The target is an HTH arsR-type domain-containing protein.

Target sequence: MLTSVDTDLIRVLADPLRLRIVTLLAKETLCTTHLVEETGARQTNLSNHLKVLREAGVVETEPCGRFTYYKLRADVIASLAGQFAELAESARSAADKKRSCP

Starting minibinder sequence: SEELREAIKKIVRILILLHKVVLPYPGFSKEERKRKLSNLVDLAEYLIEIAGDEDGKKLLEEVKEAIKEANQ

Predicted structure:
């Protein structure tokens, strides 16, 4: 069963800051202040990128007192990993299949 | 060609992230995890070689060590 790779999600993750944010959230749930400390990015820049990640379904929010924490949707990322793994498997299987030259 | 190499390096970085999520993900069986991780490593190795991605190579070696430890 061949599935295509989610190109919109790839575009979201290809941004260096967004990739760094997601990598940090893969380890633990963090608030915006923690992400500022870890990345060195300005808070308004981070807020814009977090909005993109949230709208793409990559992260979700959790309230904790007066702070908002961001949590990685691991199922979304795991699904993308499955798509790449299937692509790699298909390419390995296709190594013996070659269309004749015109 | 330099634009293509930079694009490939970005994909390598995404592949590195994917392994970090797959390794602890409870939604995969042990056999599914092992198969998916192997396929992701193989793809990353290929792209690293094509792009000459020396930094990506170092990151992938760390991934391989983490996989080896998790399988113990």

All structures and binding outcomes described here are computed predictions, not measurements.

Step 1 introduces P24K in helix 1 of the binder, where the proline has no stable contact with the target. Predicted affinity rises sharply over that of the starting design, and the mutant becomes the baseline. K24 has no stable contact either, but binder L17 now reaches target I77, and binder N39 gains a hydrogen bond to target E89. Proline cannot donate a backbone hydrogen bond, so replacing it may let the end of the helix settle and seat the interface better.

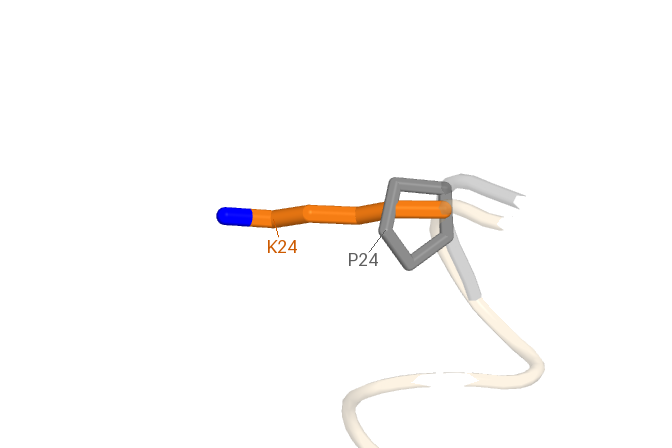
P24K, with the old side chain in gray and the new one in orange; target residues, blue in close-ups, are too distant to be drawn here. The close-ups each come from a single predicted structure, whose polar contacts are dashed; the text follows the consensus of the predictions, so the two can differ.

Step 2 combines I11L and L17M in helix 1. Binder I11 only grazes target I10, while L17 rests against target L19, V22 and I77. The double mutant is predicted to bind worse and is set aside. L11 meets target F84, and M17 adds target L13 and T23 to the leucine's partners, but the hydrogen bond from binder N39 to target E89 disappears. That loss, or the cost of ordering a flexible methionine, may outweigh the wider contact.

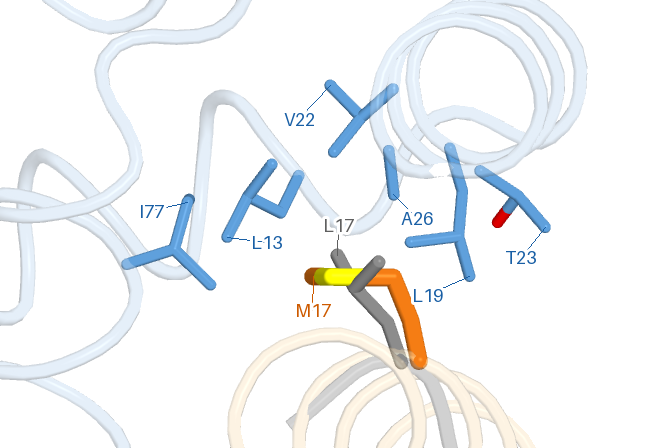
L17M with target L13, L19, V22, T23, A26 and I77.

Step 3 pairs L17Q with L40M in helix 2. L17 lies on target L19, V22 and I77, and L40 on target F84 and A85. Predicted affinity falls steeply, so the baseline stands. No reliable binding arrangement emerges. A polar amide is probably ill suited to the nonpolar patch facing position 17, although L40M may also contribute.

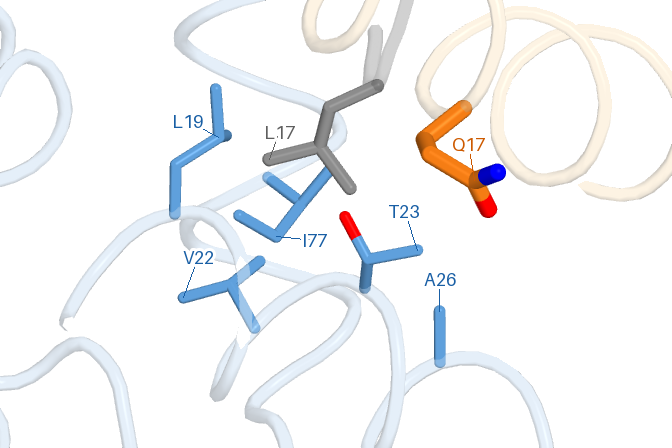
L17Q beside target L19, V22, T23, A26 and I77.

Step 4 makes the single mutation I14M, at a helix 1 position touching target L13, A14 and L19. This variant is expected to be a much weaker binder and is discarded. Its placement on the target is uncertain. Since methionine is also hydrophobic, the result suggests that this site depends on the compact, branched shape of isoleucine.

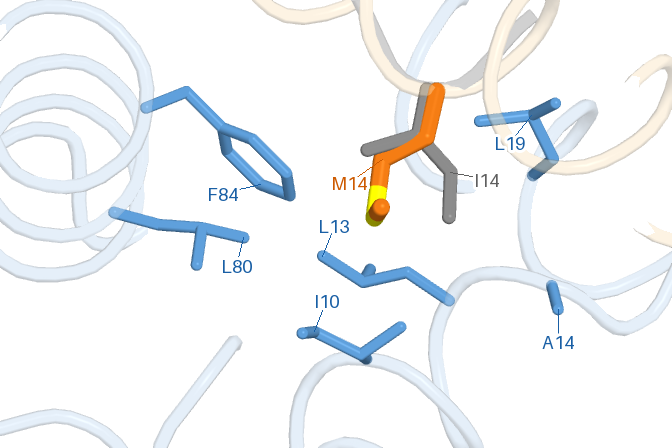
I14M among target I10, L13, A14, L19, L80 and F84.

Step 5 brings A7E in helix 1 together with L59M in helix 3. Neither original residue is in regular contact with the target. The design is predicted to bind better, and both mutations join P24K in the baseline. The new residues also stay off the interface, so contacts do not explain the gain. An effect on the binder's own fold is possible, but cannot be assigned to either mutation.

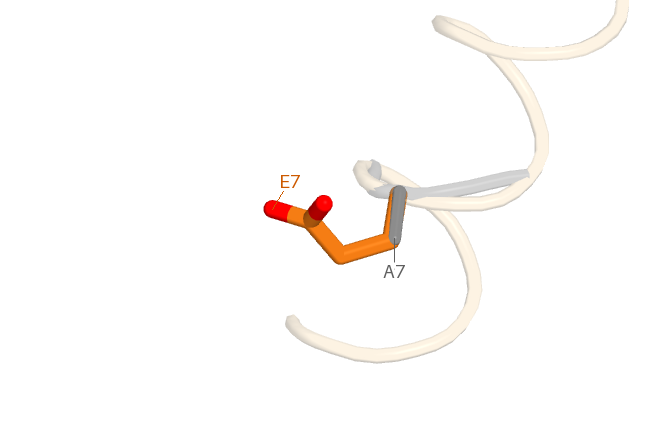
A7E, with no target residue near enough to draw.

Step 6 tests Y25K in the loop after helix 1, where the tyrosine lies against target A74, D75 and A78. The mutation is expected to reduce affinity greatly, and Y25 is retained. The mutant complex cannot be modelled with confidence. Lysine could in principle pair with target D75, but its thin, charged side chain is probably a poor substitute for a broad ring covering the alanines.

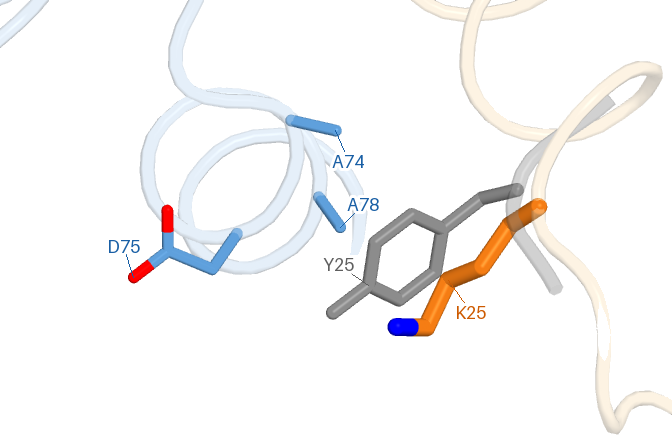
Y25K next to target A74, D75 and A78.

Step 7 applies L18V and V22R to helix 1. Binder L18 nestles against target L80, A81 and F84, whereas binder V22 just brushes A81. The result is far inferior by the score, and neither mutation is kept. There is no dependable model of the bound state. Valine may be too short to fill the leucine's place, and arginine puts bulk and charge beside a nonpolar surface; either could account for the loss.

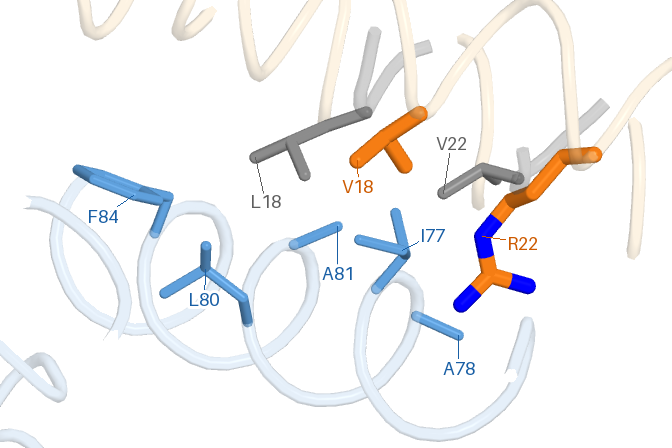
L18V and V22R with target I77, A78, L80, A81 and F84.

Step 8 enlarges a helix 1 residue with L15F. The leucine leans on target F84. Predicted affinity falls, leaving the baseline unchanged. F15 still contacts F84, and binder V21 and K36 pick up target A78 and G82, respectively, but binder L40 loses both F84 and A85. The larger ring may shift the binder enough to lift this part of helix 2 from the target.

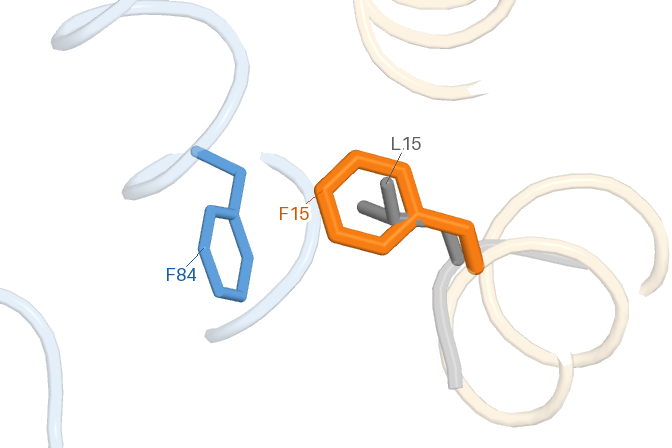
L15F beside target F84.

Step 9 combines I14A and K20N in helix 1. In the current baseline, I14 contacts target I10, L13 and A14, and K20 skims target T23. The pair is predicted to bind much worse and is dropped. No well-defined complex is obtained. Alanine removes most of the side chain at position 14, plausibly leaving a hydrophobic gap, though asparagine's low helix propensity could add to the effect.

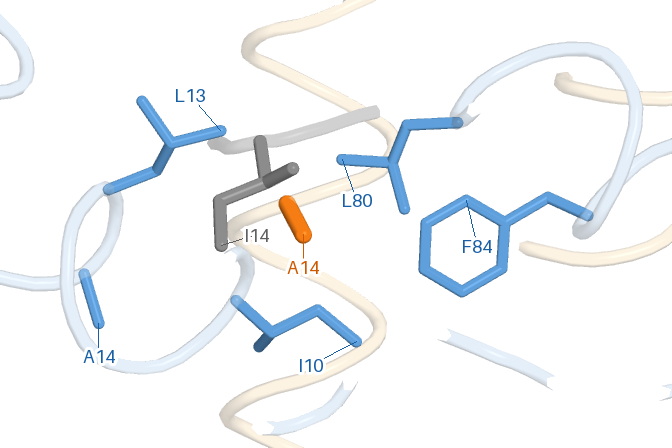
I14A with target I10, L13, A14, L80 and F84.

Step 10 introduces L15D and D42P. L15 sits against target F84, and D42, in helix 2, forms a salt bridge with target R92. A large fall in predicted affinity follows, and the baseline is kept. The binder's position on the target is left unresolved. Both mutations have likely costs: aspartate places a negative charge against an aromatic ring, while proline removes the salt bridge partner and tends to disrupt a helix.

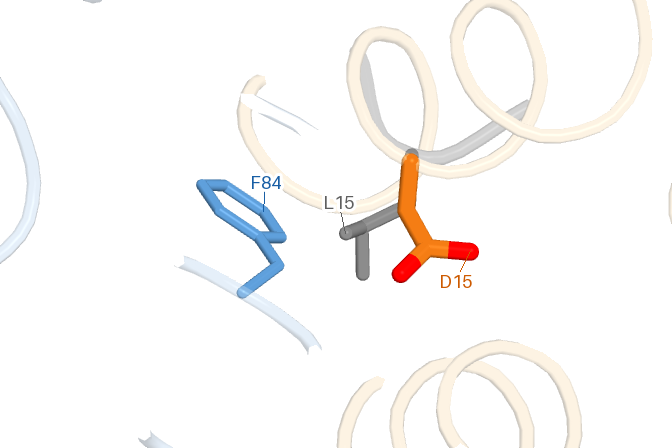
L15D next to target F84.

Step 11 tests K10R in helix 1 with L43F in helix 2. K10 makes only glancing contact with target A14, and L43 rests on target F84. By the score, the variant is far inferior, so it is not adopted. R10 remains marginal to A14, while F43 touches target A88 as well as F84. These contacts do not account for the decline, although the rigid ring may fit less comfortably than leucine.

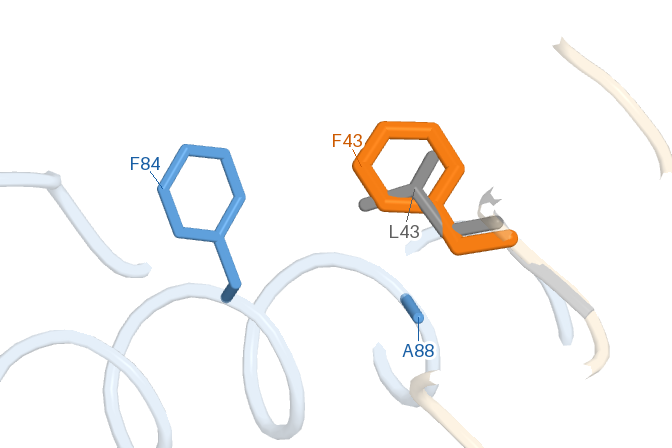
L43F with target F84 and A88.

Step 12 shortens two binder leucines through L15V and L43A. Both lie against target F84, from helix 1 and helix 2, respectively. Together the mutations are expected to reduce affinity severely, and both leucines stay. The prediction gives no trustworthy placement. The smaller side chains probably leave F84 poorly covered, but their separate effects are unknown.

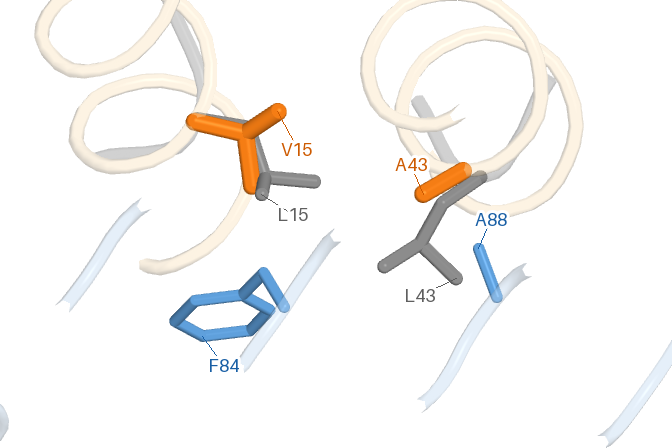
L43A and L15V near target F84 and A88.

Step 13 alters neighbours in helix 2 with D42R and L43W. D42 pairs with target R92, and L43 contacts target F84. The design is expected to be a far weaker binder and does not replace the baseline. Its binding geometry is too uncertain to read contacts from. Charge reversal would be expected to repel R92, and tryptophan may be too bulky for the space that leucine occupies.

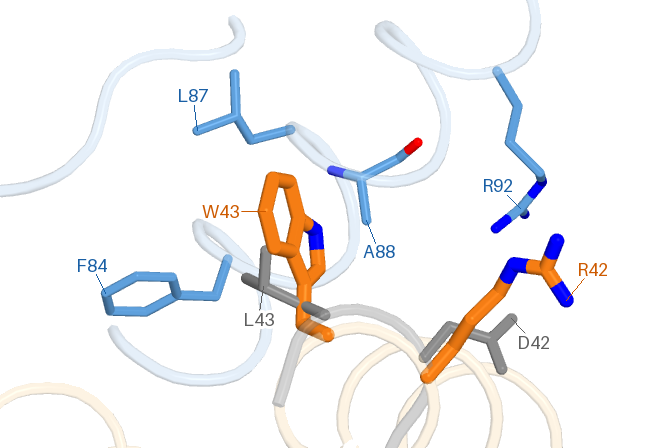
L43W and D42R with target F84, L87, A88 and R92.

Step 14 makes L17F and H19M in helix 1. At this point L17 touches target L19 and V22, and binder H19 has no lasting target contact. Predicted affinity rises, and both mutations enter the baseline. F17 keeps the leucine's partners and extends to target T23, L72 and I77, while M19 remains off the interface. Fuller coverage of this largely nonpolar patch by a rigid ring is a plausible reason, though an indirect contribution from M19 cannot be excluded.

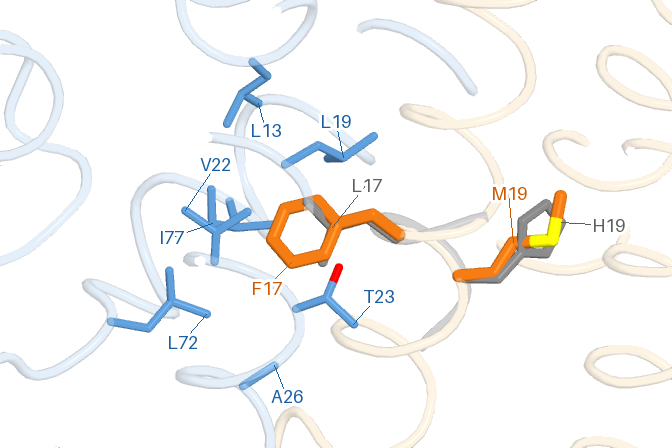
L17F and H19M with target L13, L19, V22, T23, A26, L72 and I77.

Step 15 introduces D55E in helix 3, where the aspartate makes no consistent contact with the target. Predicted affinity is essentially unchanged, and the baseline keeps D55. The glutamate likewise finds no steady partner. Lengthening a side chain away from the interface while preserving its charge probably alters little.

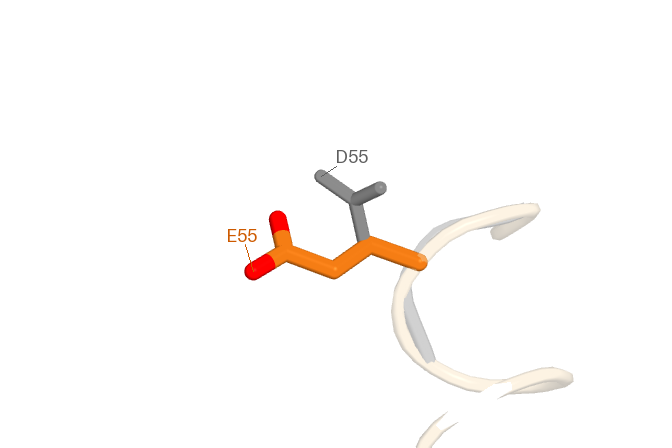
D55E, with no target residue close enough to show.

Step 16 pairs F17M with V21L in helix 1. F17 spans target L19, V22, T23, L72 and I77, and binder V21 also touches I77. The mutant is predicted to bind far worse and is rejected. No convincing bound arrangement is found. Methionine may fail to replace the ring's broad surface, and the longer leucine may crowd I77, but the two effects cannot be separated.

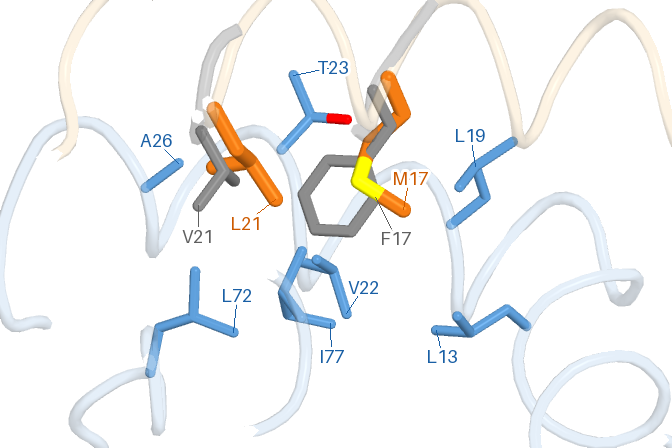
F17M and V21L among target L13, L19, V22, T23, A26, L72 and I77.

The best design overall is the baseline established in step 14, carrying A7E, L17F, H19M, P24K and L59M. It is expected to be a much stronger binder than the starting design, and its interface is modelled with confidence.

Final sequence: SEELREEIKKIVRILIFLMKVVLKYPGFSKEERKRKLSNLVDLAEYLIEIAGDEDGKKMLEEVKEAIKEANQ

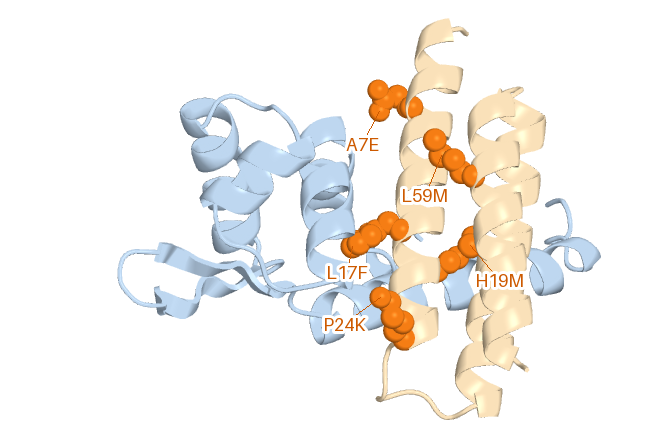
The whole final complex, with the target in pale blue, the binder in pale orange and the side chains that differ from the start as orange spheres.

Against this target, the predictions favor a closely fitted hydrophobic face with polar partners at one edge. On binder helix 1, that means isoleucine at 14 against target I10, L13 and A14, leucine at 18 against target L80, A81 and F84, and valine at 21 beside target I77. Phenylalanine at 17, tested only together with M19, covers target L19, V22, T23, L72 and I77. In the binder's loop, the aromatic Y25 and F28 lie over the surface around target A78, while binder leucines 15, 40 and 43 cover target F84, A85 and A88. At the polar edge, binder R35 pairs with target E89 and binder D42 with target R92, and binder N39 hydrogen bonds to both target residues. Away from direct contact, lysine is strongly preferred to proline at 24.

Single mutations argue against methionine at 14, phenylalanine at 15 and lysine at 25. Paired mutations suggest, less directly, avoiding polar or smaller residues on the hydrophobic face, methionine at 17, aromatic rings at 43, and proline or a positive charge at 42. The predictions appear to favor side chains of matching size and shape, since touching more of the target does not by itself raise predicted affinity.